Biochemist: The target is a PilZ domain-containing protein from Betaproteobacteria.

Target sequence: MVNYNKDIPAKMMALQLKDPTLLYNCYMPFLEHGGLFVPTEDVFSLGEDILLAVEIADYPKRFLPTKVVWINPARTSAHRPKGVGLAFSEHESCLQAKTLIEGELGPKLRSDRVTFTL

Starting nanobody: ELQLVESGGGLVQAGGSLTVSCAASGRTISNLPMAWSRQAPGKERELVAGIWPDGDTYYADTVKGRFTISRDNAKNTLYLQMNSLKPEDTAMYYCAAAEPRRPSPNVYQLYWGQGTQVTVSG

Predicted structure:
């Protein structure tokens, strides 16, 4: 029984992405609206709504309504930490964040180097 | 356990001002990230303003320059001063606080109040 509409998030996560390498490793460009992987030891469920407080480069802090769409349950290598992938939505804050992240990544957006996810 | 009760909502004319309050009990709020969100009929809840323990603030572009978030630690109360109100600001306003969780230091449990209605006419 699952009745998910745009529910009020019960949890918030914080993520600081001032380091360009970390930004690259966390960004998930293959999602419809983009997304961010957040390393964490906490347990989450697929479909869970998360309010993401994020600092991207030197831009002011922003808050993004996101949803858990991917879970890495255990560290599998130095480059694959435990954590969750959070999908952006079409909410204005997410659209702005996507634009800022992709602008900061520039040519790296087309790189085929592995990230924390793919 | 942390409880949040909003108050101060009401009917106000466009161009007017209103302050809404969020009284917290069960825990001090001085070291918690806190925020105001709002939800208009038929719309998604949106974050309006936030304040971090270090005093850093966030404002949505739609309210920047018109709204001010603040807290009074002595009264354990969060405020939202709303100036130059527009009909588009009509919504239920909700207070939120983020309490740290274990084991991860960057994960928080959110607590929400029941909301206070602000209606801007004209």
């Amino acid at each position: 029984m699952v009745n998910y509409n745009k529910d009020i998030p019960a949890k918030m996560m914080a993520l600081q992405l001032k380091d360009p390498t970390l930004l690259y490793n966390c960004y998930m460009p293959f999602l419809e609206h983009g997304g961010l992987f957040v390393p964490t030891e906490d347990v989450f469920s697929l479909g869970e709504d998360i309010l993401l407080a994020v600092e991207i480069a030197d831009y002011p802090k922003r808050f993004l309504p996101t949803k858990v769409v991917w879970i890495n349950p255990a560290r599998t290598s130095a480059h694959r930490p435990k954590g969750v992938g959070l999908a952006f939505s079409e909410h204005e804050s997410c659209l702005q964040a996507k634009t800022l992240i992709e602008g900061e990544l520039g040519p790296k957006l087309r790189s085929d180097r592995v990230t924390f996810t793919l | 356990e942390l409880q949040l009760v909003e108050s101060g909502g009401g009917l106000v004319q466009a161009g007017g001002s209103l302050t809404v309050s969020c009284a917290a009990s069960g825990r001090t709020i001085s070291n918690l990230p806190m925020a105001w969100s709002r939800q208009a009929p038929g719309k998604e809840r949106e974050l309006v303003a936030g304040i971090w323990p270090d005093g850093d603030t966030y404002y949505a572009d739609t309210v920047k320059g018109r709204f001010t978030i603040s807290r009074d630690n002595a009264k354990n109360t969060l405020y939202l001063q709303m100036n130059s109100l527009k009909p588009e600001d009509t919504a239920m306003y909700y207070c939120a606080a983020a309490e740290p969780r274990r084991p991860s230091p960057n994960v928080y449990q959110l607590y929400w109040g029941q909301g206070t209605q602000v209606t801007v006419s004209g």

Structural biologist: All structures and effects on binding here are computational predictions, not measurements.

Biochemist: Numbering sequentially along each chain, the first step is L110I in the binder's CDR3. How does it compare with the start?

Structural biologist: It is predicted to bind far worse. Leucine nestles against target P9, A10, K11, M12 and L51, and its backbone hydrogen-bonds to that of A10. With isoleucine, no reliable binding arrangement emerges. Both are hydrophobic and equal in size, so shape probably matters here.

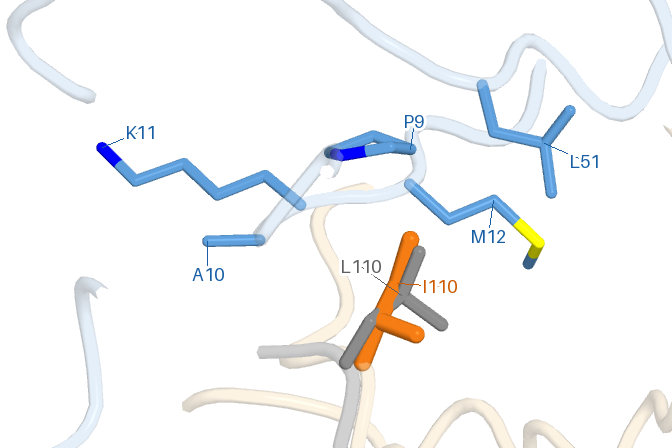
L110I beside target P9, A10, K11, M12 and L51, with the old side chain gray, the new one orange and target residues blue. Here and below, any dashes link polar atoms that lie close in one sampled model; the text counts only contacts that most of the models share.

Biochemist: Does the N106F variant, also in CDR3, lose affinity?

Structural biologist: Yes, predicted affinity falls sharply. Phenylalanine keeps the backbone pairing with target A14 and still rests against it, but asparagine's side-chain hydrogen bond to the A14 backbone disappears. An aromatic ring apparently cannot make up for that polar link.

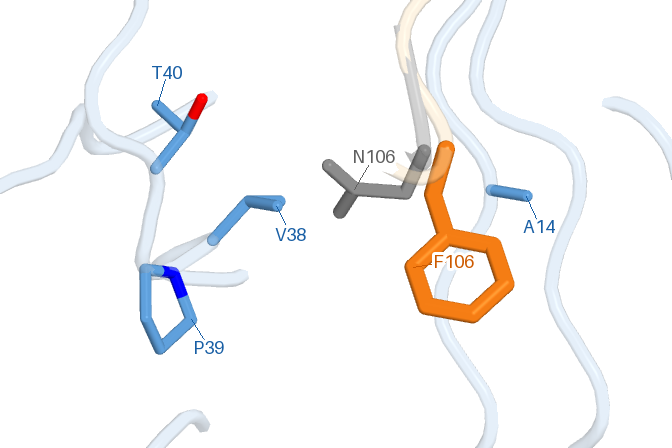
N106F near target A14, V38, P39 and T40.

Biochemist: How does P33L in CDR1 affect the favourability of binding?

Structural biologist: It goes up in the prediction, and this becomes the baseline. Proline touches only target M12, while leucine also reaches F63, plausibly covering more hydrophobic surface. Elsewhere, binder D56 settles against target K61, and binder N106 gains a hydrogen bond to the backbone of target P39.

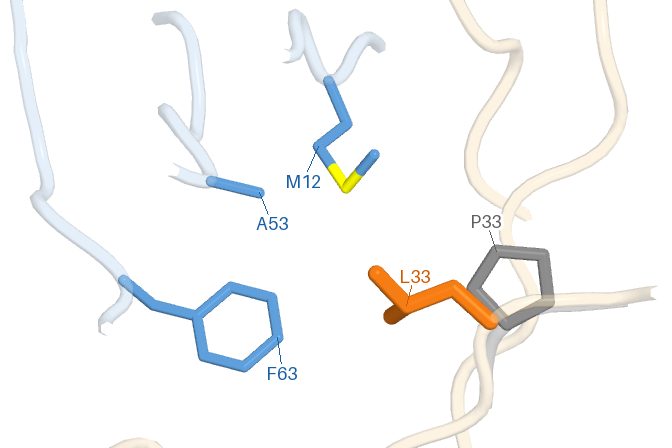
P33L with target M12, A53 and F63.

Biochemist: After L33Q, R101S and N106L together, how does the binder compare with that baseline?

Structural biologist: Modelled binding is much worse. In CDR1, glutamine only grazes target M12 and loses F63. In CDR3, serine gives up arginine's salt bridge to target D42 and its proximity to K11, while leucine retains only the backbone pairing with target A14. Contacts with target K61, R62 and T40 are lost elsewhere. No single mutation can take the blame.

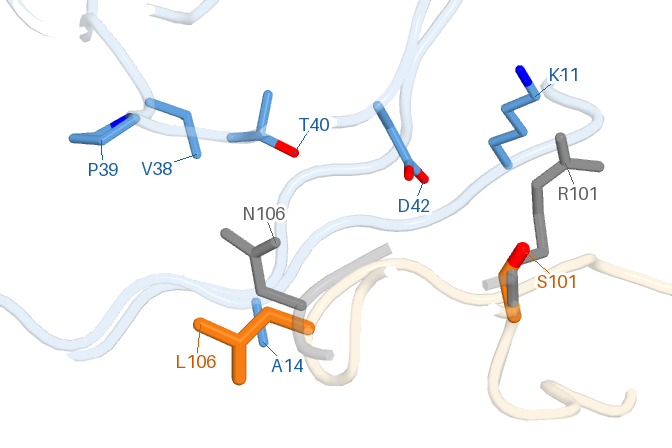
N106L and R101S among target K11, A14, P39 and D42.

Biochemist: Does R101L on its own cost affinity?

Structural biologist: No, it gains predicted affinity and is carried forward. Arginine forms a salt bridge with target D42 but sits near the positively charged K11. Leucine instead lies against K11. Relieving the repulsion and adding nonpolar contact seem to outweigh losing both the salt bridge and binder S104's hydrogen bonds to the target backbone at E41 and D42.

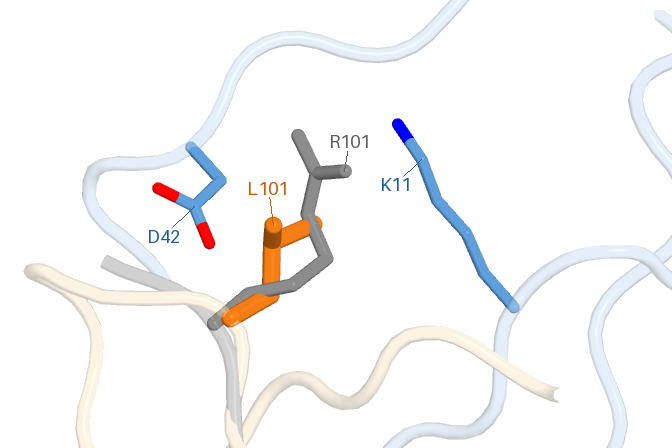
R101L beside target K11 and D42.

Biochemist: What does L33W do to the favourability of binding?

Structural biologist: It is computed to be about the same, so leucine stays. Tryptophan keeps target M12 and F63 and adds L51, while binder S104 gains a hydrogen bond to target D42. There appears to be room for a large ring, but the extra contacts bring no clear benefit.

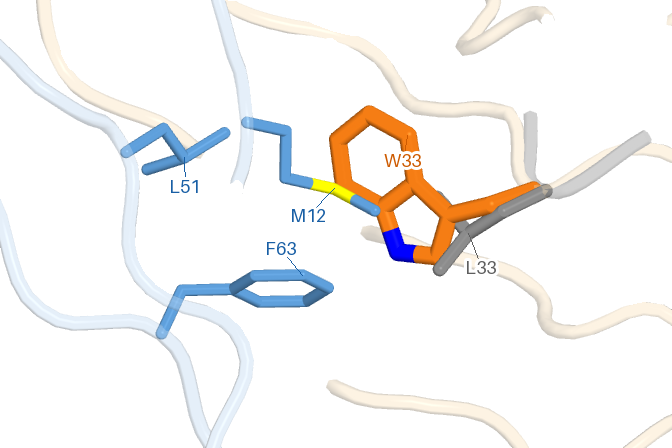
L33W with target M12, L51 and F63.

Biochemist: How does L110Y compare with the baseline?

Structural biologist: It is expected to bind far worse. Leucine's fit against target P9 through M12 and L51 gives way to a complex that cannot be placed with confidence. Tyrosine may be too bulky, though the isoleucine result suggests that size is only part of the requirement.

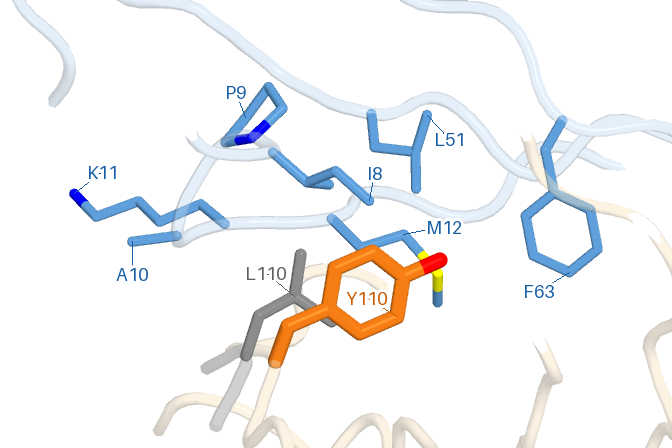
L110Y near target I8 through M12, L51 and F63.

Biochemist: Does combining W52S, A98E and V107E lose affinity?

Structural biologist: Yes, the predicted loss is large. In the baseline, CDR2's W52 leans on target K61 and F63. In CDR3, A98 touches target M12, and V107 meets target M13, D42 and F44. The variant has no dependable docked structure. Removing an aromatic ring and putting negative charges near hydrophobic residues and D42 could all hurt, but this step cannot separate them.

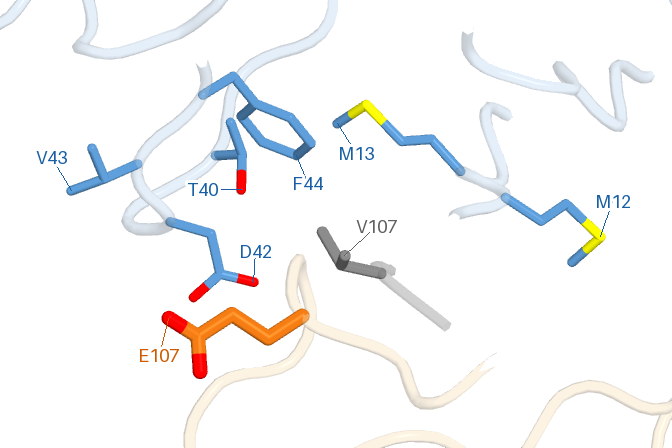
V107E, overlaid on the earlier pose, near target M13, D42 and F44.

Biochemist: How is the favourability of binding affected by L110N?

Structural biologist: It drops steeply in the prediction. The binder again lacks a trustworthy position, so no new contacts can be described. Asparagine is close to leucine in size, but its polar amide is probably a poor partner for target P9, M12 and L51.

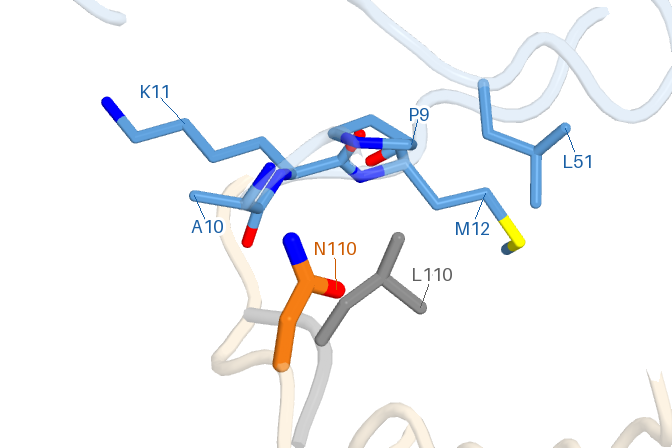
L110N, overlaid on the earlier pose, beside target P9 through M12 and L51.

Biochemist: Following L33D, how does the binder compare with the baseline?

Structural biologist: Its computed binding is far worse. Leucine lies against target M12 and F63, whereas aspartate just brushes M12. Binder D56 also stops packing against target K61, and binder S104 loses its hydrogen bond to target T40. A short, charged side chain seems ill suited to this hydrophobic patch.

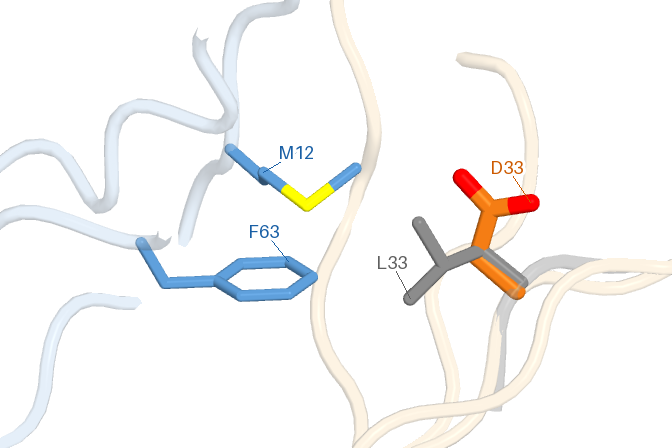
L33D with target M12 and F63.

Biochemist: Does the variant with N31S, P100R and L101R lose affinity?

Structural biologist: Yes, predicted affinity is lower. Binder positions 31 in CDR1 and 100 in CDR3 make no lasting target contact before or after. Arginine at 101 restores the salt bridge to target D42, along with the like charge near K11, and binder D56 loses its packing against target K61. The result fits undoing R101L, although the other mutations may contribute.

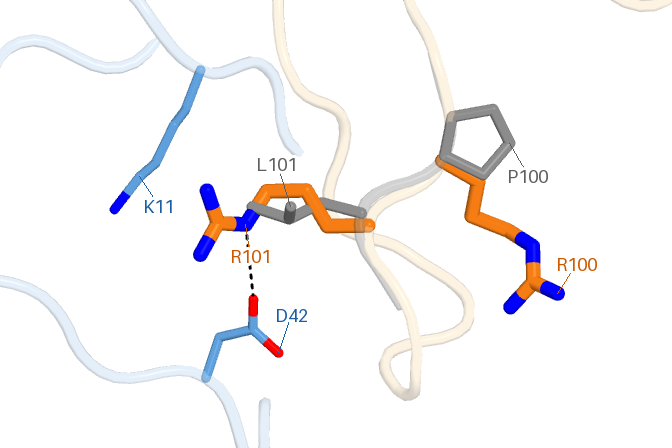
L101R and P100R with target K11 and D42.

Biochemist: What happens to the favourability of binding with Y108V in CDR3?

Structural biologist: It is predicted to fall a long way. Like tyrosine, valine touches target M12 and pairs with its backbone, but the binder shifts. Binder L101 leaves target K11, binder S104 loses its bond to target T40, and binder N106 loses its backbone pairing with target A14. Tyrosine may help position the whole loop.

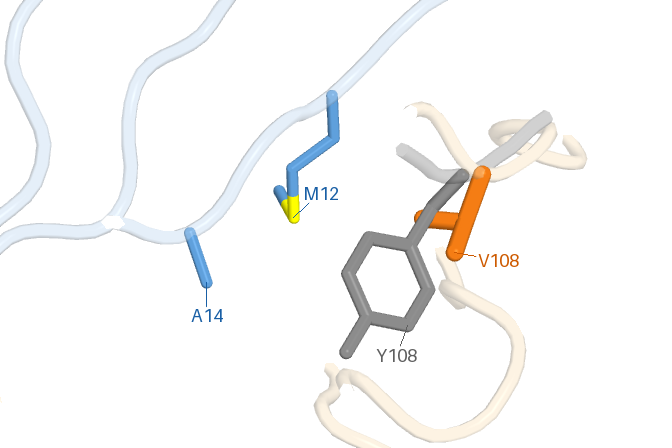
Y108V beside target M12 and A14.

Biochemist: And how does Y108E compare with the baseline?

Structural biologist: Modelled binding is far worse. Where tyrosine engages target M12 through packing and backbone pairing, glutamate yields no convincing complex. Together with valine, this suggests that the side chain matters even where the hydrogen bonding comes from the backbone.

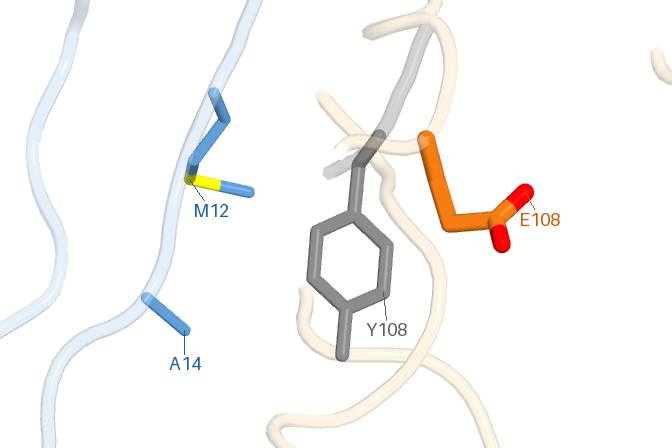
Y108E beside target M12 and A14.

Biochemist: Does S104W, in the same loop, cost affinity?

Structural biologist: Yes, a great deal in the prediction. Serine hydrogen-bonds to target T40 and sits against D42. Tryptophan finds no stable contact, and binder L101 also comes away from target K11. The site probably suits a small hydroxyl group that can approach closely.

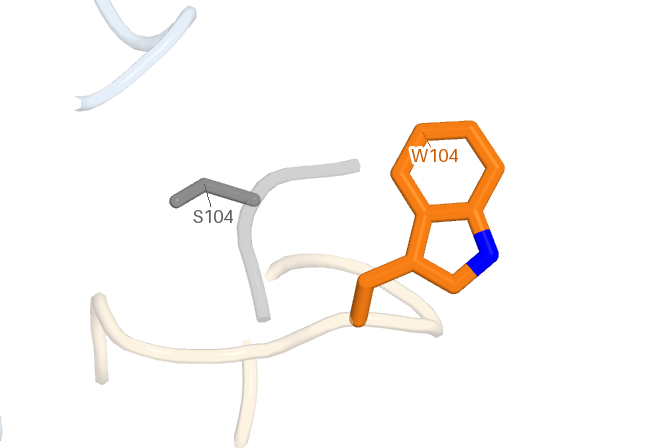
S104W, with the old binder overlaid on the new pose and no target residue near enough to draw.

Biochemist: How do L32A, L33F and Y58V together affect the favourability of binding?

Structural biologist: It is predicted to rise, and all three join the baseline. In CDR1, phenylalanine keeps target M12 and F63 and adds A53, while position 32 has no persistent contact either way. In CDR2, valine touches target K61 and F63, where tyrosine touches R62 and F63. Binder W52 also reaches target A53, and binder S104 regains its bonds to the target backbone at E41 and D42. Better hydrophobic packing is plausible, but the credit belongs to the combination.

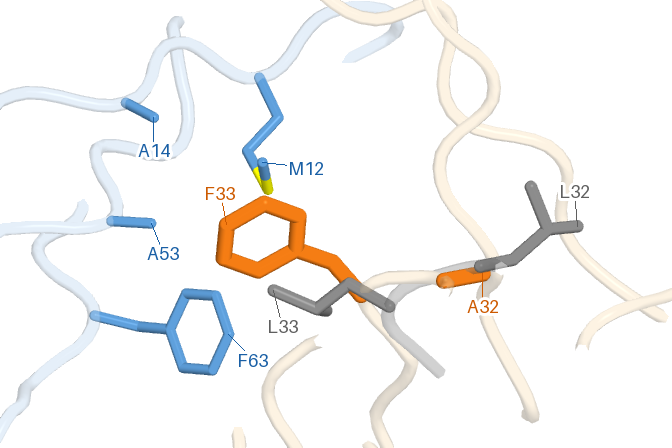
L33F and L32A with target M12, A14, A53 and F63.

Biochemist: After Q109R in CDR3, how does the binder compare?

Structural biologist: It is expected to bind comparably, so glutamine stays. Its hydrogen bond to the backbone of target A10 gives way to a glancing contact from arginine, and binder S104 loses its bond to the backbone of target D42. The contacts do not explain why these losses are tolerated.

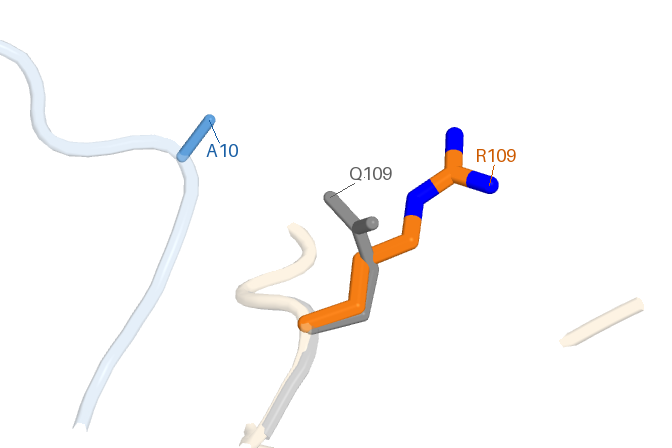
Q109R beside target A10.

Biochemist: Which design is best overall?

Structural biologist: The one carrying L32A, P33F, Y58V and R101L relative to the start. It is predicted to bind far better than the starting nanobody, with a confidently modelled interface.

Final sequence: ELQLVESGGGLVQAGGSLTVSCAASGRTISNAFMAWSRQAPGKERELVAGIWPDGDTVYADTVKGRFTISRDNAKNTLYLQMNSLKPEDTAMYYCAAAEPLRPSPNVYQLYWGQGTQVTVSG

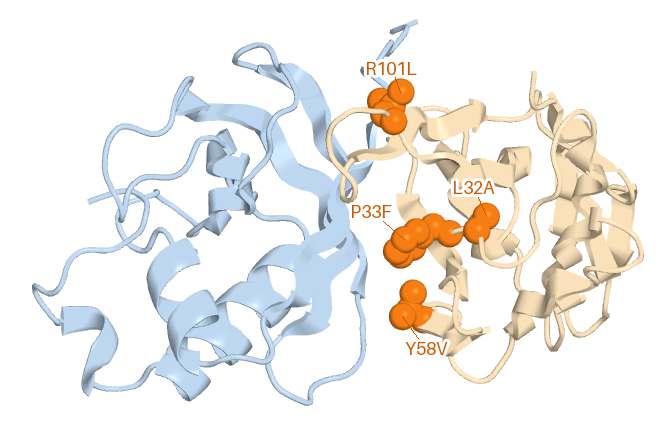
The final complex, with the target pale blue, the binder pale orange and side chains that differ from the start as orange spheres.

Biochemist: What does this target want from a binder?

Structural biologist: The predictions favour a CDR3 whose N106, Y108 and L110 pair with the target backbone at A14, M12 and A10. They prefer leucine's particular shape at 110, tyrosine at 108, and compact hydrogen-bonding side chains at 104 and 106. At binder position 101, beside target K11, leucine does better than arginine despite the lost salt bridge.

They also favour hydrophobic cover over target M12, A53 and F63, supplied by leucine or an aromatic residue at binder position 33, with binder W52 and V58 alongside in the best design. They argue against negative charge at binder positions 33 and 108, bulky rings at 104 and 106, and even a conservative swap at 110.